The target is an Spx/MgsR family transcriptional regulator from Pseudomonadota, or possibly one domain of it: MIVVYGLKTCDTCRKALKWLMEQGIAHRFHDLRADGLPEADLRRWMTATGPDVLVNRRGTTWRGLPPEEQAADLTAERAVTLALGQPALLKRPVFDLGQTVVVGFKAEQQAAVRQAAAS

The starting design is a 79-residue minibinder with three helices: SEQEALYYINDKLDSGPDMAEDGPPEVVYEYYAKLKAFIDRVDAVVSPRNRAYMDHLKRVYRELYAEFEAKVARRRAAQ

Structure prediction before any mutation:
């Protein structure tokens, strides 16, 4: 079962959910604002991808951090702390495929999700 | 609700279109024009407790719009 983590008001998440339905891929949606950001899952994703992949450093939440925090190196532990406080810091969607995790919804991520669903 | 509207703006700013992915600049201009109209409507009625967040969203809008315009200018200069 693929779990899609995101925000219900995020256009990319809406596109991904529509795409999954059109592809006939079984899934459920976890809204990070409504349902919370599970720390254990976040740490697993962070280990798998690193903070540069998982954190949206061009996003609205990042741009609201103090300038010195934006300039500082982003360690995995600091990224976890920041994201637990403000889940909108994460890139969306995050596809939890069980053994792997895929972040984003470009062609490469779509191919990876299709491959996982076929297995 | 007011909080849902603010979150909508936040997330529209994060998921905005890119000329490379989403076609000609006109599509991106239209997206930002519609978003600006919604921002202005919310801004007109936002409660005092959310003023700082609303001002932040407006600031990010201006940054993203300026970044988009810079990309358009670079594309024209490269041709």
């Amino acid at each position: 079962m693929i779990v899609v983590y995101g925000l219900k008001t995020c256009d990319t998440c809406r596109k991904a959910l529509k795409w999954l339905m059109e592809q006939g891929i079984a899934h459920r949606f976890h809204d990070l604002r409504a349902d919370g950001l599970p720390e254990a899952d976040l740490r697993r994703w962070m280990t798998a991808t690193g903070p540069d992949v998982l954190v949206n450093r061009r996003g609205t939440t990042w741009r609201g951090l103090p300038p010195e925090e934006q300039a500082a190196d982003l360690t995995a532990e600091r990224a976890v702390t920041l994201a637990l406080g403000q889940p909108a810091l994460l890139k969306r969607p995050v596809f939890d495929l069980g053994q792997t995790v895929v972040v984003g919804f470009k062609a490469e991520q779509q191919a990876a999700v299709r491959q996982a669903a076929a297995s | 609700s007011e909080q849902e509207a603010l979150y909508y703006i936040n997330d529209k700013l994060d998921s905005g279109p890119d000329m490379a992915e989403d076609g000609p600049p006109e599509v991106v201009y239209e997206y930002y024009a519609k978003l600006k109209a919604f921002i202005d409507r919310v801004d007109a009625v936002v409660s005092p407790r959310n003023r700082a967040y609303m001002d932040h969203l407006k600031r990010v809008y201006r940054e993203l719009y300026a970044e988009f315009e810079a990309k358009v200018a670079r594309r024209r200069a490269a041709q």

The site is rich in positive charge. Target loops present Arg33, Arg58, Arg92 and Lys106, along with the stretch from Leu7 to Cys10, while target helices contribute Asp11, Thr60, Thr61 and Arg63. Binder helix 1 makes most of the starting contacts, and helix 3 lies against target Thr60 and Arg63. Each chain has its own Asp11.

All structures, and all gains, losses and neutral effects described here, are computed rather than measured.

## Variant 1: positions 11 and 13

The first variant combines p.Asp11Asn and p.Leu13Phe in helix 1. Binder Asp11 forms salt bridges with target Arg33 and Arg92, hydrogen-bonds to Thr9 and rests against Leu7, Thr9 and Cys10. Binder Leu13 grazes target Thr60.

The predicted change in binding is a large decrease, and the starting design stays. No reliable bound structure emerges. Losing a negative charge between two arginines is a plausible cause, although the bulkier phenylalanine may contribute.

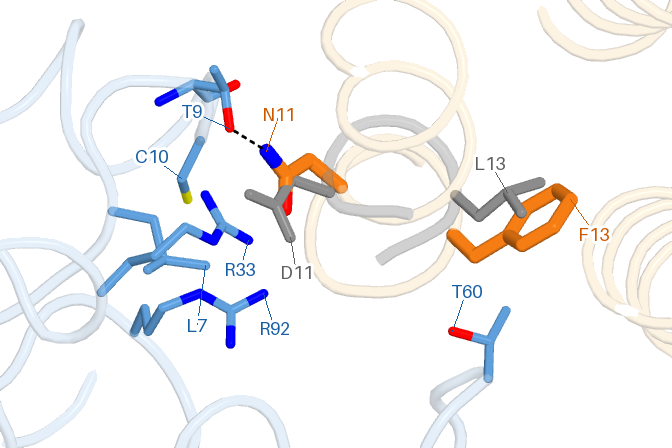
Mutations p.Asp11Asn and p.Leu13Phe, with old side chains gray, new ones orange, and target residues including Thr9, Arg33, Thr60 and Arg92 blue. Here and below, any dashes link polar atoms that lie close in one sampled model; the description keeps to bonds found in a majority of the models.

## Variant 2: positions 4 and 8

Mutations p.Glu4Leu and p.Tyr8Phe lie early in helix 1. Binder Glu4 pairs with target Lys8, and binder Tyr8 lightly contacts target Thr9 and Arg14.

On this target, the pair is a predicted improvement and is carried forward. Leu4 only brushes target Lys8 and Thr9, and Phe8 only Thr9. With a salt bridge lost and nothing substantial added, the contacts do not explain the gain.

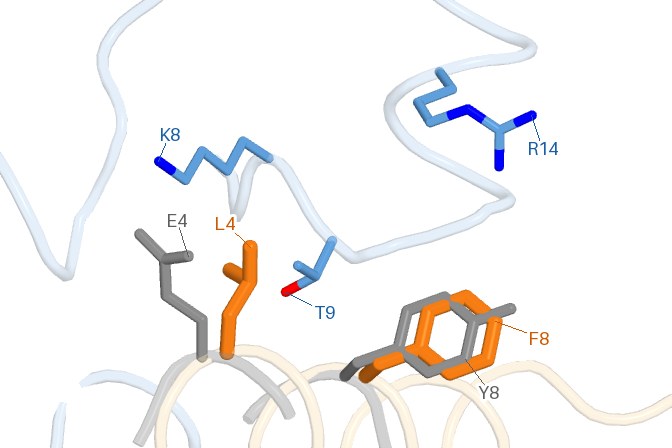
Mutations p.Glu4Leu and p.Tyr8Phe with target Lys8, Thr9 and Arg14.

## Variant 3: position 11

Mutation p.Asp11Leu replaces the binder aspartate that bridges target Arg33 and Arg92 and contacts Thr9 and Cys10.

The prediction is that it greatly reduces binding, so it is dropped. Leu11 retains only packing against target Thr9, and new contacts from binder Pro17 and Glu21 to target Arg58 do not compensate. A hydrocarbon side chain probably suits this charged, hydrogen-bonding spot poorly.

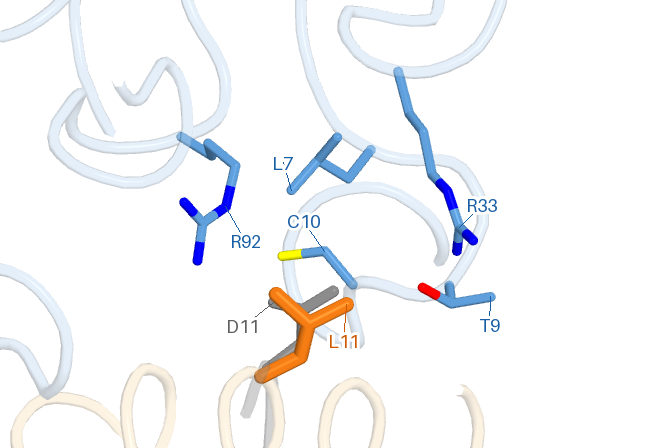
Mutation p.Asp11Leu with target Leu7, Thr9, Cys10, Arg33 and Arg92.

## Variant 4: positions 59 and 67

Helix 3 receives p.Arg59Glu and p.Glu67Met. Binder Arg59 has no persistent target contact, whereas Glu67 forms salt bridges with target Arg58 and Arg63.

The computed change is a large decrease in binding, and neither mutation is kept. The complex cannot be modelled with confidence. Methionine cannot replace the charge pairs, a likely cause, but the charge reversal at position 59 may also matter.

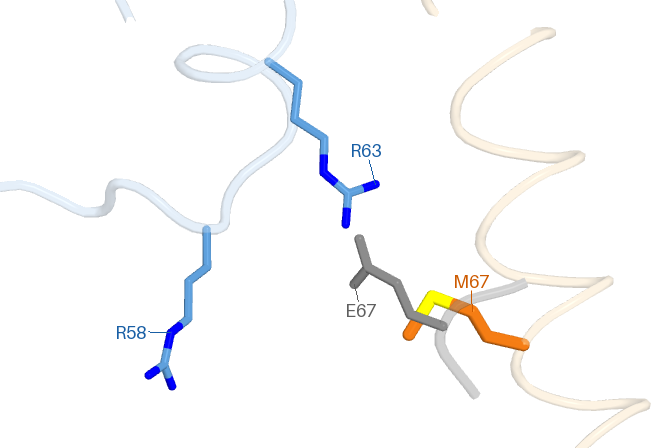
Mutation p.Glu67Met with target Arg58 and Arg63.

## Variant 5: positions 11 and 64

This variant joins p.Asp11Glu with p.Leu64Gln. Binder Asp11 engages target Thr9, Cys10, Arg33 and Arg92, while Leu64, in helix 3, just reaches target Arg63.

Against the target, the pair is modelled as a severe impairment and is discarded. Glu11 keeps the salt bridge to target Arg92 but loses the one to Arg33 and the hydrogen bond to Thr9. Gln64 skims target Arg58 and Arg63, and gains elsewhere, including binder Asp22 pairing with target Lys106, do not rescue the variant. Length may matter alongside charge at position 11, though the two mutations are not separated.

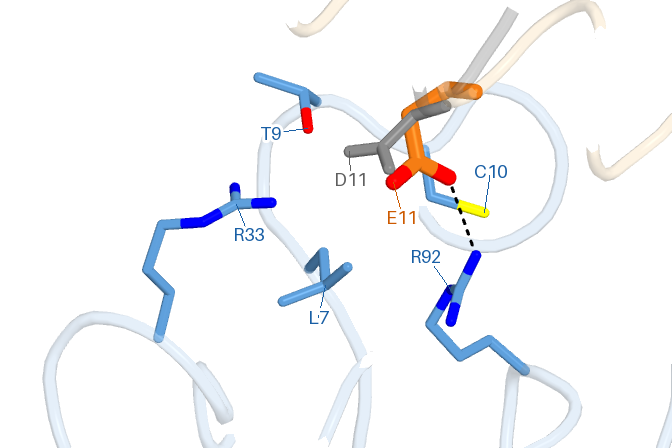
Mutation p.Asp11Glu with target Leu7, Thr9, Cys10, Arg33 and Arg92.

## Variant 6: position 64

Mutation p.Leu64Phe puts an aromatic ring where the binder's leucine makes only marginal contact with target Arg63.

It is predicted to enhance binding and joins the best design so far. Phe64 lies against target Gly59 and Arg63, probably because its broad ring covers surface that leucine hardly reaches. Helix 1 contacts also change: binder Phe8 packs against target Thr9, and binder Asn10 and Ser15 gain hydrogen bonds to target Thr61 and the target Asp11 backbone, respectively. Binder Asp11 loses its contacts with target Cys10 and Arg92.

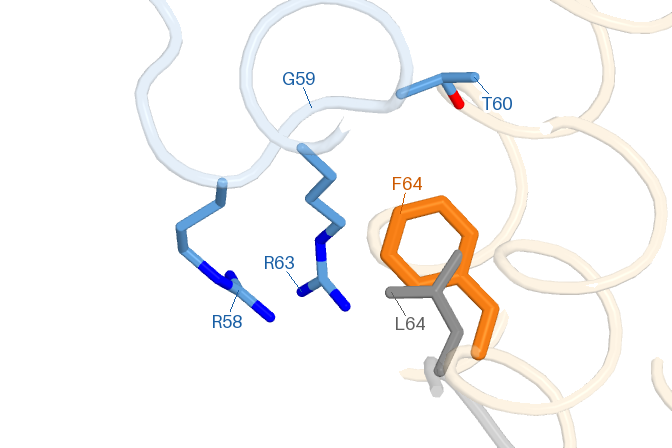
Mutation p.Leu64Phe with target Arg58, Gly59, Thr60 and Arg63.

## Variant 7: position 4

Mutation p.Leu4Glu restores the starting residue at a binder position that now makes no lasting target contact.

The predicted binding change is essentially none, and Leu4 stays. Glu4 does not recover its salt bridge with target Lys8. This suggests that the gain in variant 2 owes more to Phe8, although the surrounding design differs.

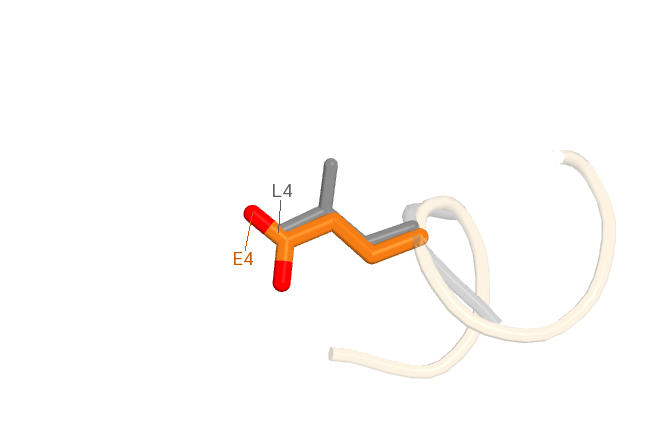
Mutation p.Leu4Glu, with no target residue near enough to draw.

## Variant 8: position 60

Mutation p.Val60Tyr changes a helix 3 valine that sits against target Thr60 and Arg63.

On the target, this is a major predicted impairment, so Val60 remains. Tyr60 keeps both contacts and adds a hydrogen bond to the target Arg63 backbone. Binder Asp14 gains contacts with target Gly59 and Thr61, but binder Asn10 stops packing against target Thr60, and binder Ser15 releases target Asp11. The larger side chain may push helix 1 into a less favorable position.

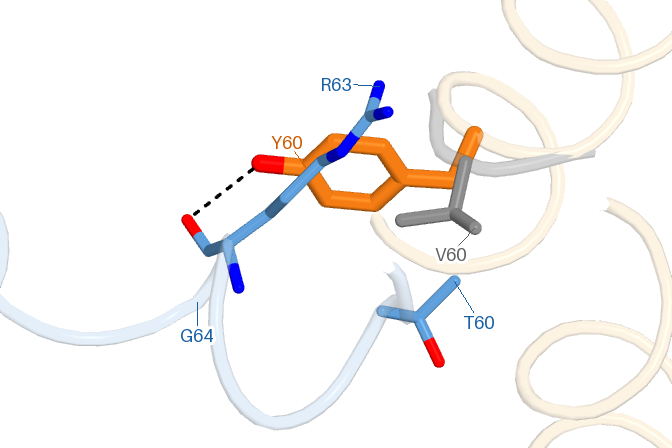
Mutation p.Val60Tyr with target Thr60, Arg63 and Gly64.

## Variant 9: positions 4 and 52

Here p.Leu4Glu accompanies p.Ala52Pro in helix 3. Neither original binder residue contacts the target consistently.

The pair is predicted to do little to binding and is not adopted. Both new residues also lack stable target contacts. Proline often disrupts helices, but may be tolerated here because it falls early in helix 3.

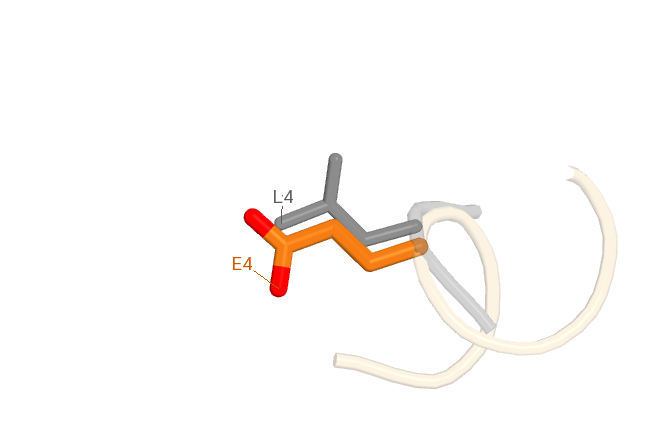
Mutation p.Leu4Glu, with no target residue within drawing range.

## Variant 10: position 36

Mutation p.Lys36Leu removes a positive charge from helix 2, where the lysine has no regular partner on the target.

The computed change in binding is negligible, and Lys36 is retained. Leu36 finds no partner either. Making the binder less positive apparently offers little at this position, even against a basic site.

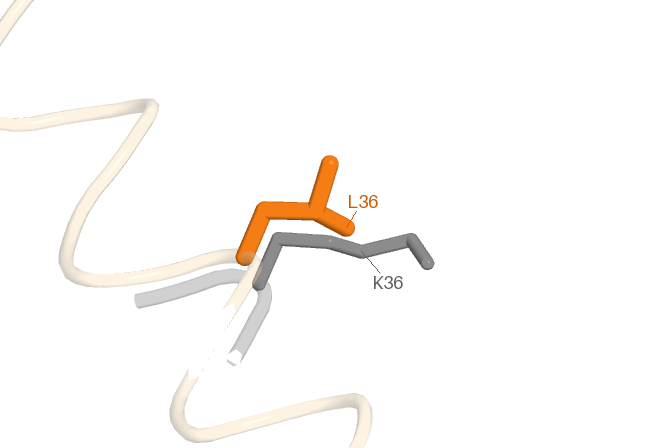
Mutation p.Lys36Leu, with no target residue close enough to show.

## Variant 11: positions 7 and 64

Mutations p.Tyr7Asp and p.Phe64Ala replace two aromatic residues. Binder Tyr7 leans on target Arg33, and binder Phe64 covers target Gly59 and Arg63.

The pair is modelled as a strong impairment on this target and is dropped. Asp7 keeps contact with target Arg33 and adds a salt bridge to it. Ala64 loses the ring's contacts, and binder Glu67 loses its salt bridge to target Arg63. These helix 3 losses are the likelier cause, though this variant alone cannot establish that.

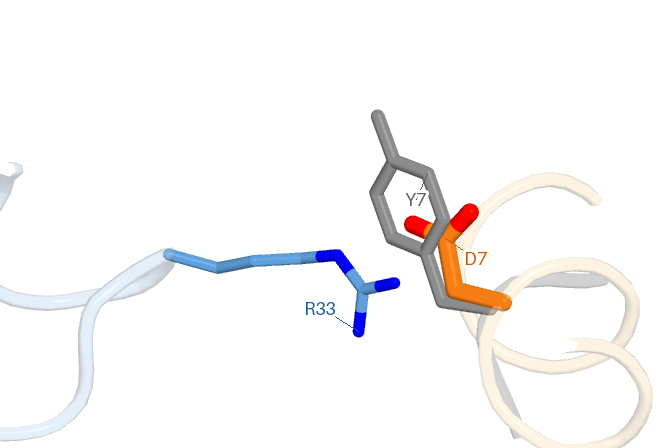
Mutation p.Tyr7Asp with target Arg33.

## Variant 12: position 63

Mutation p.Glu63Tyr replaces a helix 3 glutamate that forms a salt bridge with target Arg63.

The prediction is sharply reduced binding, and Glu63 stays. No dependable bound arrangement is found, so the contacts of Tyr63 are unknown. Because the mutation stands alone, it suggests that this position needs a negative charge beside the arginine, or cannot accommodate a ring.

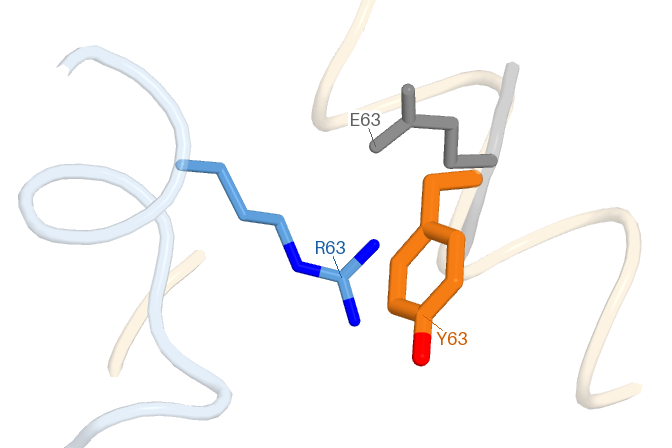
Mutation p.Glu63Tyr with target Arg63, the variant overlaid on the earlier design's pose.

## Variant 13: positions 7 and 10

Helix 1 receives p.Tyr7Asp and p.Asn10His. Binder Tyr7 contacts target Arg33, while binder Asn10 rests on target Thr60 and hydrogen-bonds to Thr61.

Predicted binding shows about no change, and the pair is not kept. Asp7 again pairs with target Arg33, and His10 reproduces the asparagine's contacts. Unless the two effects cancel, both mutations are tolerated, which further implicates p.Phe64Ala in variant 11.

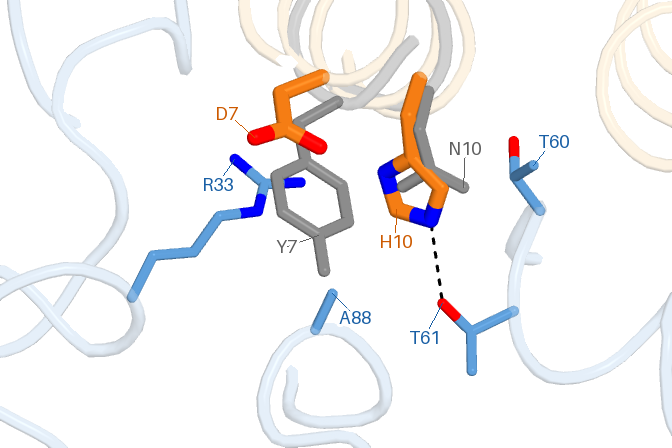
Mutations p.Tyr7Asp and p.Asn10His with target Arg33, Thr60, Thr61 and Ala88.

## Variant 14: positions 14 and 56

This variant combines p.Asp14Gln in helix 1 with p.His56Arg in helix 3. Binder Asp14 hydrogen-bonds to the side chain and backbone of target Thr60. Binder His56 also bonds to that backbone and touches target Arg63.

On the target, the pair is a large computed impairment and is discarded. The binder cannot be placed reliably. Longer side chains may disrupt the hydrogen bonds around target Thr60, and Arg56 may repel target Arg63; either mutation could be responsible.

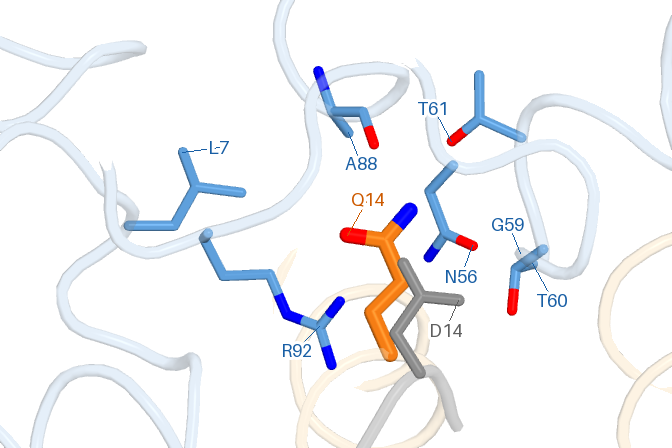
Mutation p.Asp14Gln, overlaid on the earlier design's pose, with target residues including Gly59, Thr60, Thr61 and Arg92.

## Variant 15: positions 17 and 53

Mutations p.Pro17Glu and p.Tyr53Phe fall in helices 1 and 3. Binder Pro17 grazes target Arg58, and binder Tyr53 has no sustained target contact.

The pair is predicted to enhance binding, giving a new best design so far. Glu17 packs against target Arg58 and forms a salt bridge with it, while Phe53 remains unengaged. Binder Glu21 also pairs with that arginine, binder Lys12 bonds to the target Thr9 backbone, and binder Leu13 meets target Thr60. Charge pairing and removal of a helical proline plausibly explain the gain, but a contribution from Phe53 cannot be excluded.

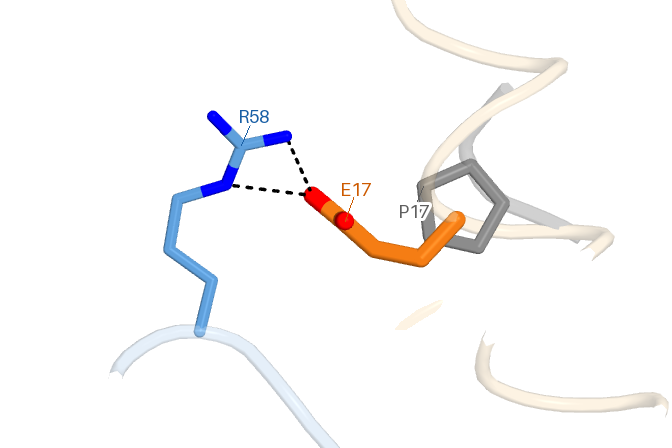
Mutation p.Pro17Glu with target Arg58.

## Variant 16: position 15

Mutation p.Ser15Tyr enlarges a helix 1 residue that touches target Asp11 and hydrogen-bonds to its backbone.

The expected binding change is close to none, so Ser15 stays. Tyr15 still touches target Asp11 but bonds to target Lys15 instead, and binder Asp11 regains its salt bridge to target Arg92. Binder Lys12, Asp18 and Asp22 lose polar contacts with target Thr9, Thr12 and Lys106, respectively. The gains and losses appear to balance.

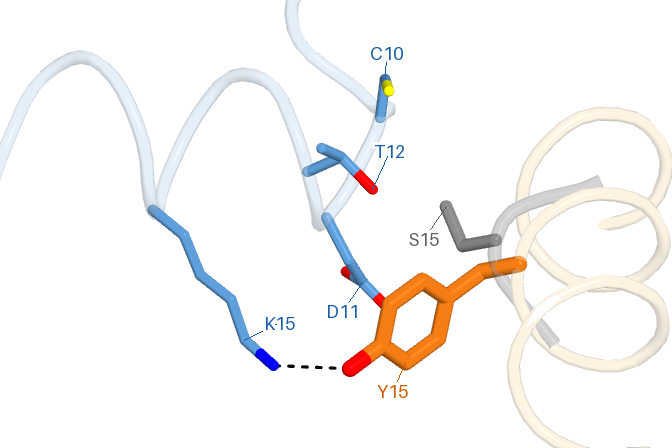
Mutation p.Ser15Tyr with target Cys10, Asp11, Thr12 and Lys15.

## Variant 17: positions 14 and 60

Here p.Asp14Phe is paired with p.Val60Ile. Binder Asp14 hydrogen-bonds to target Thr60 and forms a salt bridge with Arg92, while binder Val60 fits against target Thr60 and Arg63.

Against this target, the pair is predicted to be a severe impairment and is dropped. Modelling yields no trustworthy complex. Phenylalanine cannot make the aspartate's polar interactions, a likely reason consistent with variant 14, although extra bulk at position 60 may also hurt.

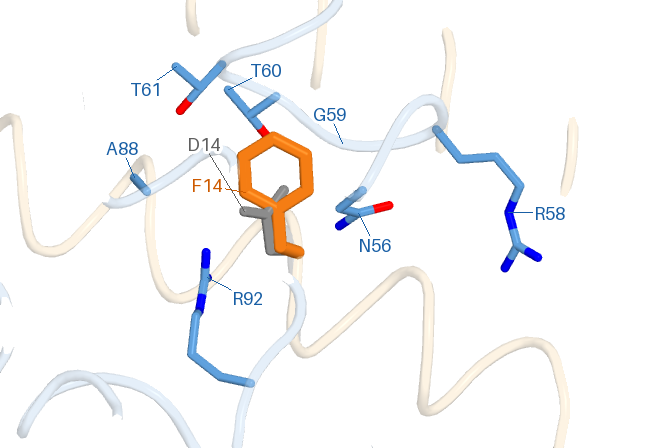
Mutation p.Asp14Phe, overlaid on the earlier design's pose, with target residues including Arg58, Thr60, Thr61 and Arg92.

## Variant 18: positions 7 and 31

Mutations p.Tyr7Glu and p.Tyr31Arg exchange two tyrosines for charged residues. Binder Tyr7 lies against target Arg33, and binder Tyr31, in helix 2, hydrogen-bonds to target Asp11.

The prediction is greatly reduced binding, and neither mutation is kept. Glu7 touches target Arg33 without a salt bridge, and Arg31 holds no target contact. Binder Asp14 gains contacts around target Thr60, but binder Ser15 releases target Asp11 and binder Lys12 loses its bond to target Thr9. Since an acid at position 7 appears tolerated in variant 13, the change at position 31 is the likelier, though unproven, cause.

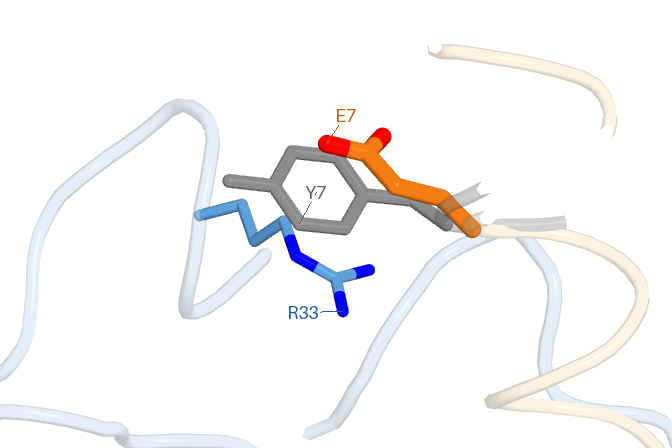
Mutation p.Tyr7Glu with target Arg33.

## The final design and what the predictions favor

Variant 15 is the overall best, with predicted binding far better than that of the starting design and a confidently modelled interface. It carries p.Glu4Leu, p.Tyr8Phe, p.Pro17Glu, p.Tyr53Phe and p.Leu64Phe.

Final sequence: SEQLALYFINDKLDSGEDMAEDGPPEVVYEYYAKLKAFIDRVDAVVSPRNRAFMDHLKRVYREFYAEFEAKVARRRAAQ

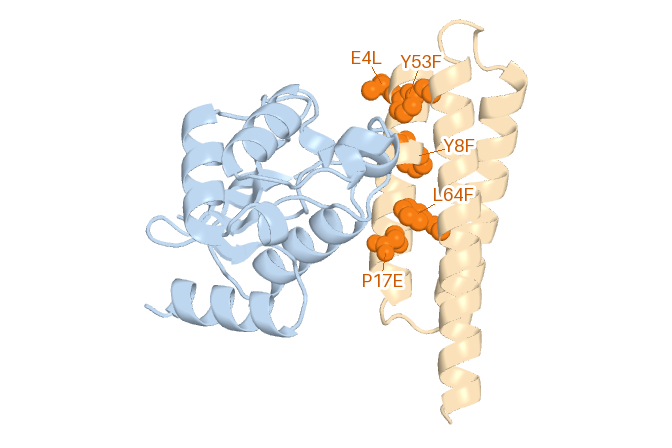
The whole final complex, with the target pale blue, the binder pale orange and side chains that differ from the start as orange spheres.

The predictions favor an acidic helix 1 matched closely to the target's basic and polar groups. Aspartate is preferred at binder position 11, facing target Thr9 and Arg33, and probably at position 14, facing target Thr60 and Arg92. Binder Glu17 and Glu21 pair with target Arg58, and binder Asp18 and Asp22 with target Lys106. Target Asp11 is met by hydrogen-bond donors and a positive charge from binder Ser15, Tyr31 and Lys12, while binder Phe8 lies against target Thr9.

On helix 3, the predictions favor surrounding target Arg63 with histidine at 56, compact valine at 60, glutamates at 63 and 67, and phenylalanine at 64. Binder positions 4, 36 and 52 appear indifferent to the mutations tried, and positions 7, 10 and 15 tolerate some replacements that preserve their packing.

The changes to avoid, according to these predictions, are replacing the acids at binder positions 11 and 63 and placing a bulky ring at 60. Paired mutations suggest similar caution at 14, 31, 56 and 67, and against shrinking 64. An added hydrogen bond or salt bridge is not enough to improve predicted binding, particularly when existing contacts are lost with it.